Interviewer: The target is the ferritin-like metal-binding protein YciE from Halomonas.

Target sequence: MPNVVPKGPTRYLLPEDQLMLSCDKQIQEKHHYRGFMLSFLTVDLAISHIMGELSRECEKRLASLIDTAKKLQLAEDLYTSEAYRNIPADIRRQHTFVVDDNNAQQALSHALAVADHSLCFHELLLESTRTPELRELLEQLVDQKRNACRIIEEIREA

Starting binder: MEEEVEQIFESLKKRFGDDDKYEEHKKILEKIVKISEENEYPKEKVLKIIKEAVLKKKKKTDKEKQMLGHALLLYVILFDDYDDEVFKIKKLIL

Predicted starting complex, target first:
């Protein structure tokens, strides 16, 4: 269920659950941005590059989440980079190549929806956290995701 | 999959049919399809063809990069392969 957004009373989530949910979201986002990078490769190299950079940022955030989990002695065996190397089939099927201006705008709207969903998801996680170290990390992630949304919106308006 | 392959060939023709390198890249796509249908180790052979085409010239125009992009996307469709090697080749194209 790609739209697993914590509903309402998330204040009872344990830190390891929050880390796991955030890691899962970063991995999904990474794969979506890789899909967009390939989709635009045939028609717009600048957009393809930006999507690749957004994917790389997801990888960096995933590394930070895993490092924080290790430092807090939480979920120490949950995630390795090898376990999440392959794109899930349901995400892969959402990405076709861009063939005209209508397809390009639809793909950019899809990219914004992915970014906005992740932003809203992490805003809810931030509201539910009681761990200072995790709060600090989630604040950084939320700021980064606001920036990602702004970048994609600027591409759509150009 | 057959419809998606046709769309890639149509995209190349529509965008670059008047380009002097169109026939060269069309032949690359045709070779990829042929290898995918009848060869042992088709995945490795196709990746080699794409890498050789990408490395033939260090500096590429945006049109050349986009035409090579069609070959890489065709590979992805035919082999359902989004592994790291695809993204390494994409980096070499750009």
């Amino acid at each position: 269920m790609p739209n697993v957004v914590p509903k309402g009373p998330t204040r009872y989530l344990l830190p390891e659950d929050q880390l796991m949910l955030s890691c899962d979201k970063q991995i999904q986002e990474k794969h979506h941005y890789r899909g967009f990078m390939l989709s635009f490769l045939t028609v717009d190299l600048a957009i393809s590059h930006i999507m690749g950079e957004l994917s790389r940022e997801c990888e960096k955030r995933l590394a930070s989440l895993i490092d924080t989990a290790k430092k807090l002695q939480l979920a120490e065996d949950l995630y390795t980079s090898e376990a999440y190397r392959n794109i899930p089939a349901d995400i892969r099927r959402q990405h076709t190549f861009v063939v005209d201006d209508n397809n390009a705008q639809q793909a950019l709207s899809h990219a914004l929806a992915v970014a906005d969903h992740s932003l809203c998801f992490h805003e809810l996680l931030l509201e539910s956290t009681r761990t200072p170290e995790l709060r600090e990390l989630l604040e950084q992630l939320v700021d980064q995701k606001r920036n990602a949304c702004r970048i994609i919106e600027e591409i759509r308006e150009a | 999959m057959e419809e998606e392959v046709e769309q890639i060939f149509e995209s190349l023709k529509k965008r670059f049919g008047d380009d002097d390198k169109y026939e060269e890249h069309k032949k690359i796509l045709e070779k990829i399809v042929k290898i995918s249908e009848e060869n042992e180790y088709p995945k490795e052979k196709v990746l080699k063809i794409i890498k050789e085409a990408v490395l033939k010239k260090k500096k590429k125009t945006d049109k050349e990069k986009q035409m090579l992009g069609h070959a890489l996307l065709l590979y992805v469709i035919l082999f359902d392969d989004y592994d790291d090697e695809v993204f390494k080749i994409k980096k070499l194209i750009l």

Designer: Every structure and binding outcome here is predicted, not measured.

Interviewer: What does E4L+R15Q+D62N+G69L do to the binder?

Designer: Predicted binding is weaker. In the starting binder, R15 rests against target V43 and D62 against target L45, while E4 and G69 only graze the surface. The mutant has no reliable placement, so the cause is unclear, and the start remains the parent sequence.

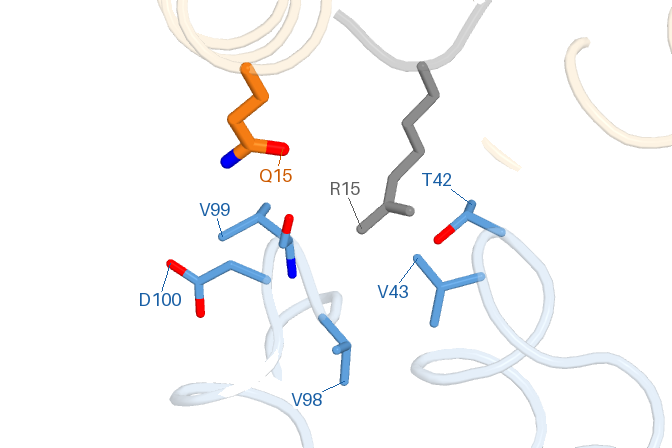
R15Q overlaid on the parent's pose near target T42, V43 and V98 to D100, with the old side chain gray, the new orange and target residues blue. Only one of the repeated predictions is pictured each time, with dashes for its possible hydrogen bonds; the description keeps to bonds found in a majority of the models.

Interviewer: How about Y82L?

Designer: Predicted binding is about the same. In this binder loop, leucine keeps tyrosine's contacts with target L38 and I87 but loses R92, suggesting the ring is dispensable. The parent sequence keeps Y82.

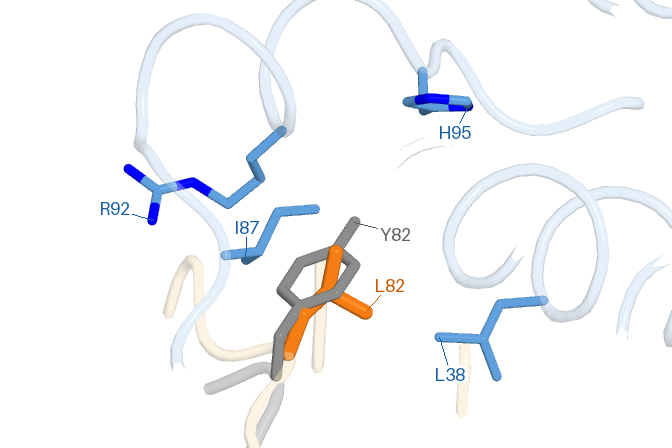
Y82L beside target L38, I87, R92 and H95.

Interviewer: And S11I?

Designer: It weakens predicted binding. Binder S11, in helix 1, has no stable contact to lose, and the mutant cannot be placed with confidence, so the contacts offer no explanation.

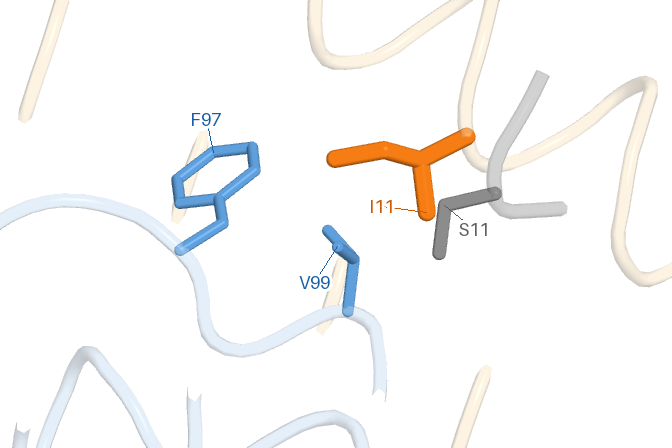
S11I near target F97 and V99.

Interviewer: What happens with H70S?

Designer: Binding is predicted to be weaker. Binder H70, in helix 4, lies against target T42. Serine may be too short to replace it, though the mutant gives no dependable structure to confirm that.

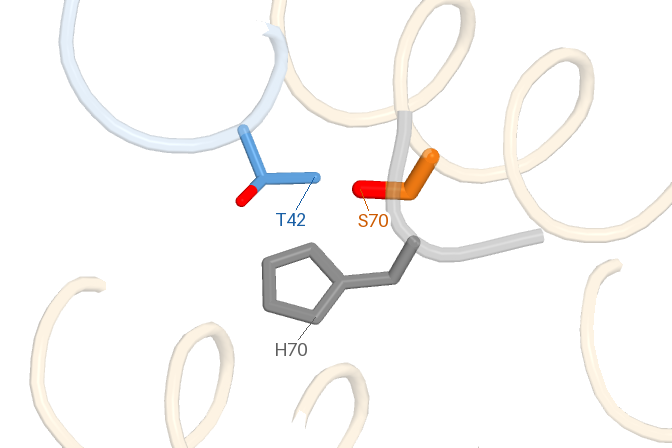
H70S with target T42.

Interviewer: What about I8V+Q66L+Y82D+F87V?

Designer: Predicted binding is much stronger, and this becomes the parent sequence. The binder shifts on the target. Its Q66 lay against target T42 and L45, whereas L66 meets T42 and V43. Along the same helix, L73 gains target L41 and V76 gains target L38, suggesting a better hydrophobic fit.

Binder position 8 trades target F97 for a light touch on V98, position 82 loses its contacts, and position 87 moves from target R34, M37 and L38 to R56. No single substitution can take the credit.

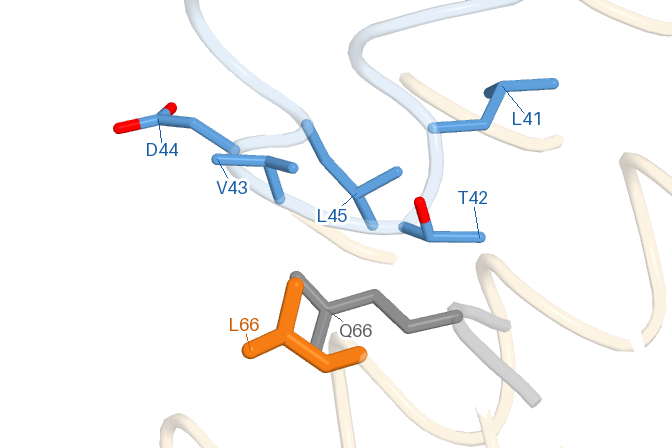
Q66L beside target L41 through L45.

Interviewer: What does the reversal V87F do?

Designer: It strengthens predicted binding and joins the parent sequence. In helix 5, valine reached only target R56, while phenylalanine also covers M37 and G52. Glycine has no side chain, which plausibly leaves room for a broad ring against the target helix.

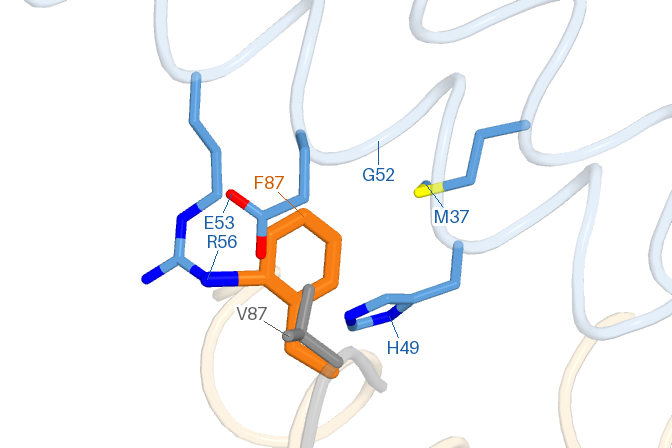
V87F among target M37, H49, G52, E53 and R56.

Interviewer: How does R15I+L66Y+D84E+L94F fare?

Designer: Predicted binding is much weaker. Binder R15 had a hydrogen bond to the target's V99 backbone and a salt bridge to its D101, and isoleucine can make neither. Binder position 84 switches its salt bridge from target R56 to R34 and sits near the like-charged E59, while F94 loses target A46.

Binder Y66 actually adds contacts, including hydrogen bonds to the target backbone at V43 and L45. A richer contact at one position need not improve the whole.

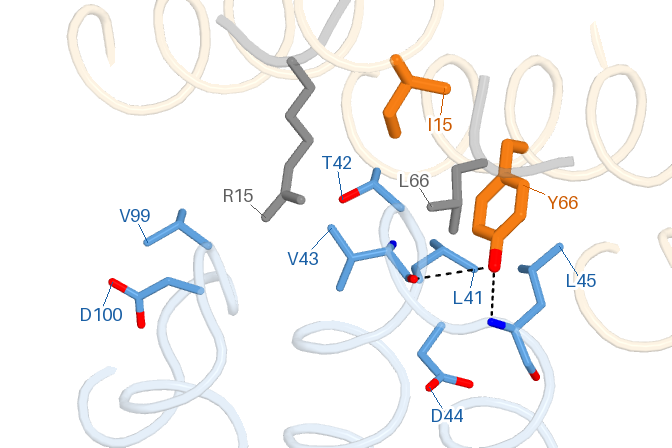
L66Y and R15I with target L41 through L45, V99 and D100.

Interviewer: And E4L+R15L+G69P+L73Q?

Designer: This mutant is predicted to bind more weakly. It sits differently, without the salt bridges from binder E4 and R15 to target R92 and D101. Binder Q73 hydrogen-bonds to target T42 but gives up leucine's contacts with L38 and L41. Binder P69 reaches target L41, yet proline may strain helix 4. Any of these could contribute.

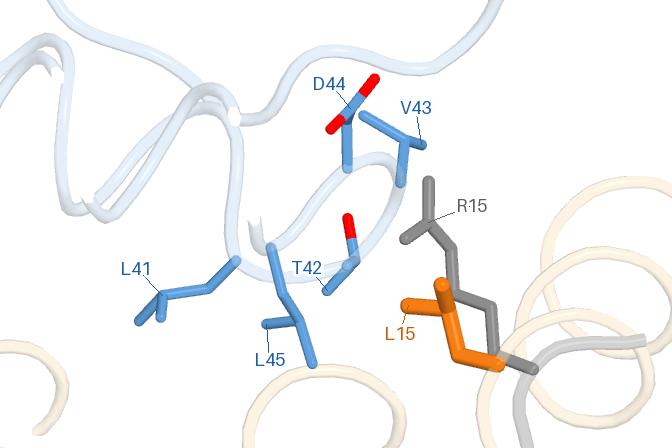
R15L near target L41 through L45, with the parent overlaid on the new pose.

Interviewer: What comes of R15H+L72G+D83H+D84Y?

Designer: Much weaker predicted binding, with no trustworthy placement. Binder R15, D83 and D84 formed salt bridges with target D101, R34 and R56, respectively. Losing those charges may matter, and glycine could loosen helix 4 where L72 brushed target L41.

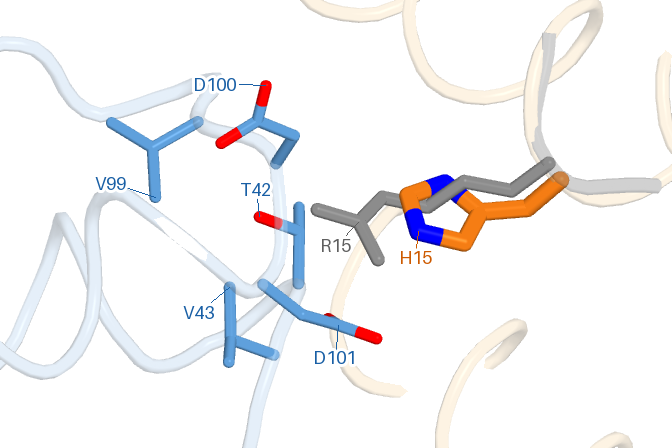
R15H overlaid on the parent's pose near target T42, V43 and V99 to D101.

Interviewer: What about S11D+L66K+H70E+F87Q?

Designer: Predicted binding weakens sharply, and no clear pose emerges. The substitutions put charges where the binder met target V98, T42 and V43, and remove the ring covering target M37 and G52. Burying unpaired charges is costly, which is one plausible cause.

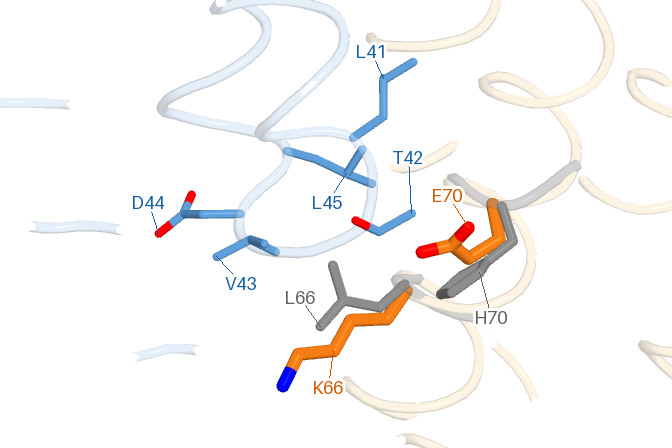
L66K and H70E overlaid on the parent's pose beside target L41 through L45.

Interviewer: What does D83S do?

Designer: It makes predicted binding much weaker. The binder's loop aspartate formed a salt bridge with target R34, which serine hardly reaches. Binder R15 also loses its hydrogen bond to target V99, and binder D84 approaches target E59. The bridge may help position this version of the loop.

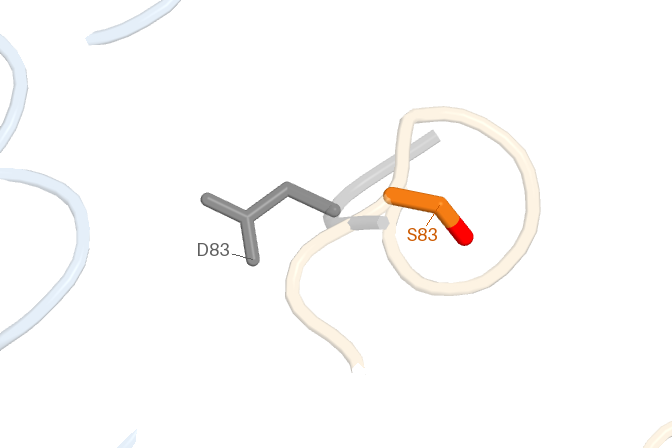
D83S with the parent overlaid on the new pose and no target residue close enough to draw.

Interviewer: And V76A+D82V+D83S+K91D?

Designer: Binding is predicted to be much stronger, making this the new parent sequence. Binder D82 had no steady partner, but V82 nestles against target R34, L38 and I87. Binder A76 keeps the contact with target L38, D91 only skims the target H49 that lysine leaned on, and S83 has no lasting contact.

So D83S, harmful alone, is tolerated in this company. Hydrophobic packing at 82 may replace the salt bridge as the loop's anchor, although no mutant isolates D82V.

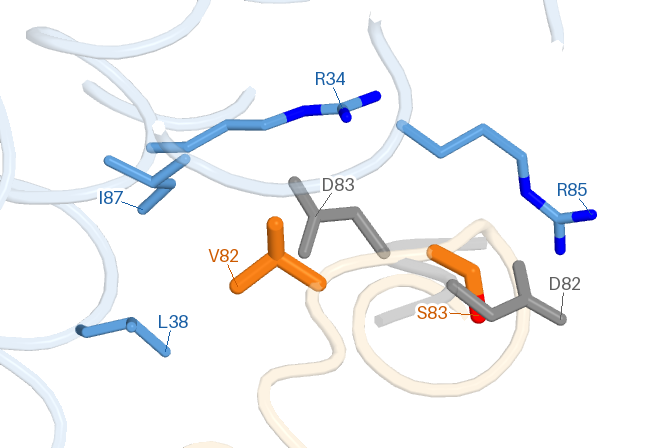
D82V and D83S near target R34, L38, R85 and I87, with the parent overlaid on the new pose.

Interviewer: How does G69L fare by itself?

Designer: Predicted binding is far weaker. Glycine lightly touched target L41 and T42, and leucine presses against L41 and L45. But its helix 4 neighbours K65, L66 and L72 lose their contacts with target L45, V43 and L41, respectively. The absence of a side chain probably lets this helix sit close.

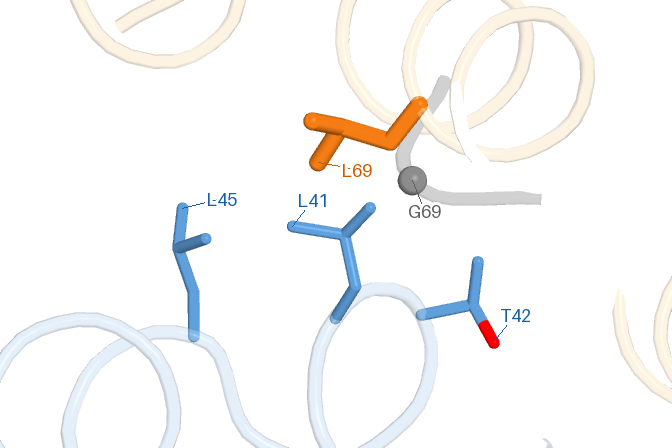
G69L beside target L41, T42 and L45.

Interviewer: What happens with M1S+K59N+L66Y+L73R?

Designer: The mutant has much weaker predicted binding and no convincing placement. Binder M1 and K59 had no stable contacts, whereas L66 covered target T42, V43 and L45, and L73 sat among target L38, L41, T42 and F97. Arginine in that largely nonpolar patch is a likely problem, though tyrosine may contribute.

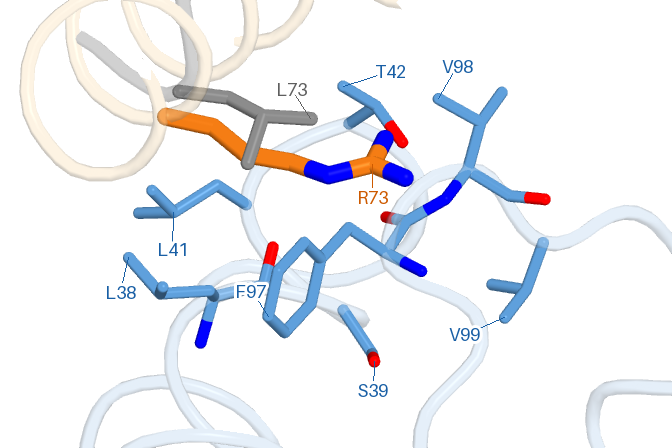
L73R overlaid on the parent's pose among target L38, L41, T42, F97 and their neighbours.

Interviewer: And L66H?

Designer: Predicted binding becomes much weaker. Leucine fitted against target T42, V43 and L45, and with histidine the binder finds no reliable position. A flat, polar ring seems a poor match for that patch.

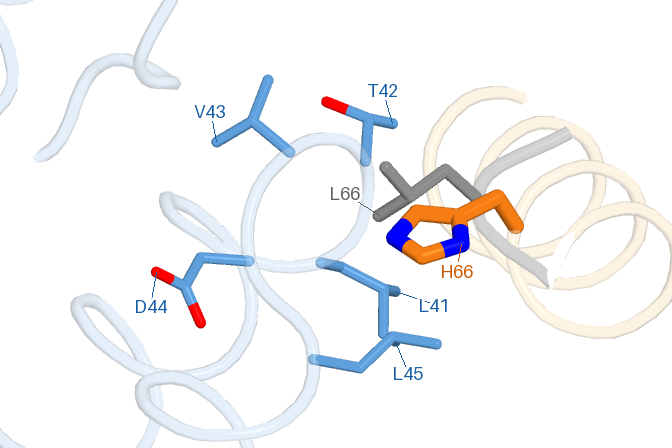
L66H with target L41 through L45.

Interviewer: What about V8I+L72F+V82N+K90S?

Designer: Predicted binding is weaker, and the pose shifts. Binder N82 hydrogen-bonds to target H31 and R34 but lacks valine's packing against L38 and I87. Binder K90 stretched across target M37, L41, S48 and H49, hydrogen-bonding to H49, while serine keeps only M37. Binder positions 8 and 72 retain their partners, so 82 and 90 are the likelier causes.

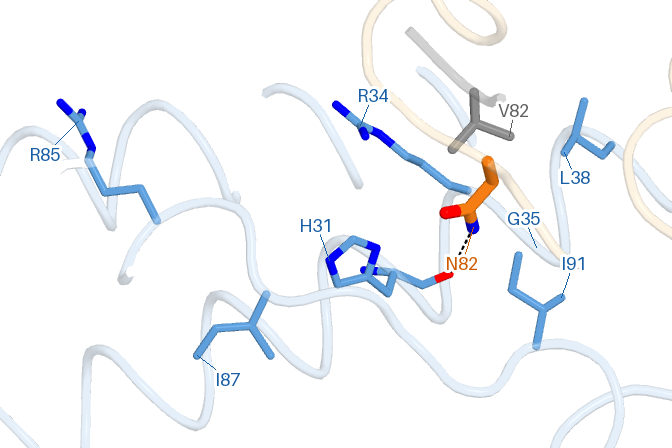
V82N among target H31, R34, L38, I87 and their neighbours.

Interviewer: What does L66G do?

Designer: It leaves predicted binding much weaker, with no dependable pose. Glycine removes the side chain that met target T42, V43 and L45, and may also destabilize the helix. Together with L66H, this suggests the position needs nonpolar bulk of a suitable shape.

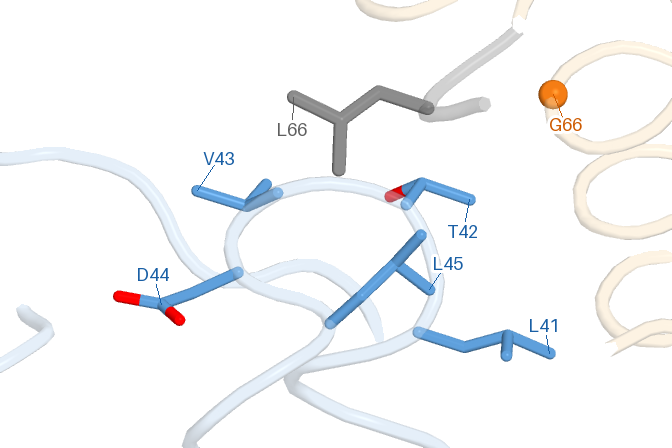
L66G beside target L41 through L45.

Interviewer: Which design is best overall?

Designer: The one carrying I8V+Q66L+V76A+Y82V+D83S+K91D relative to the start. Its predicted binding is much stronger, and its interface is modelled with confidence.

Final binder: MEEEVEQVFESLKKRFGDDDKYEEHKKILEKIVKISEENEYPKEKVLKIIKEAVLKKKKKTDKEKLMLGHALLLYAILFDDVSDEVFKIKDLIL

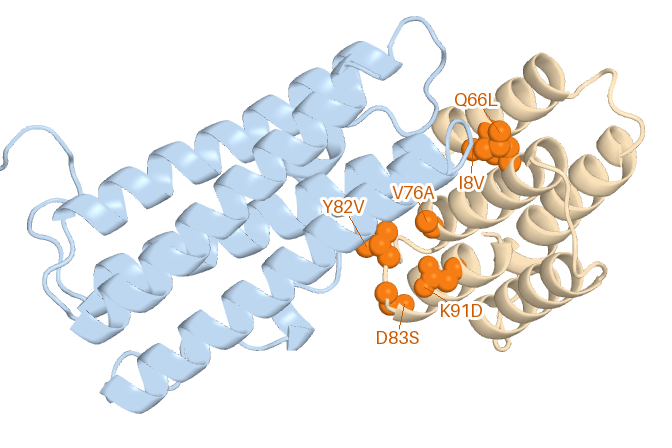
The whole final complex, with the target pale blue, the binder pale orange and side chains that differ from the start as orange spheres.

Interviewer: What does this target want from a binder?

Designer: The predictions favor a helix lying closely along target L38, L41, T42, V43 and L45. On the binder, that means leucine at 66, glycine at 69 and leucine at 73, which also reaches target F97. Histidine at 70 is preferred to serine, at least in the starting design.

Around that core, they favor an aromatic F87 over target M37, G52 and R56, a nonpolar V82 against target L38 and I87, and a long K90 reaching target H49. Binder E4 adds a salt bridge to target R92, and R15 a hydrogen bond to the target's T42 backbone. Support for L66, G69, H70 and F87 comes from single substitutions, while the rest is inferred from contacts and combined changes.

The predictions argue against bulk at 69, histidine or glycine at 66 and, less certainly, polar side chains at 73. They also disfavor removing the binder's D83 salt bridge unless the loop has another way to rest on the target.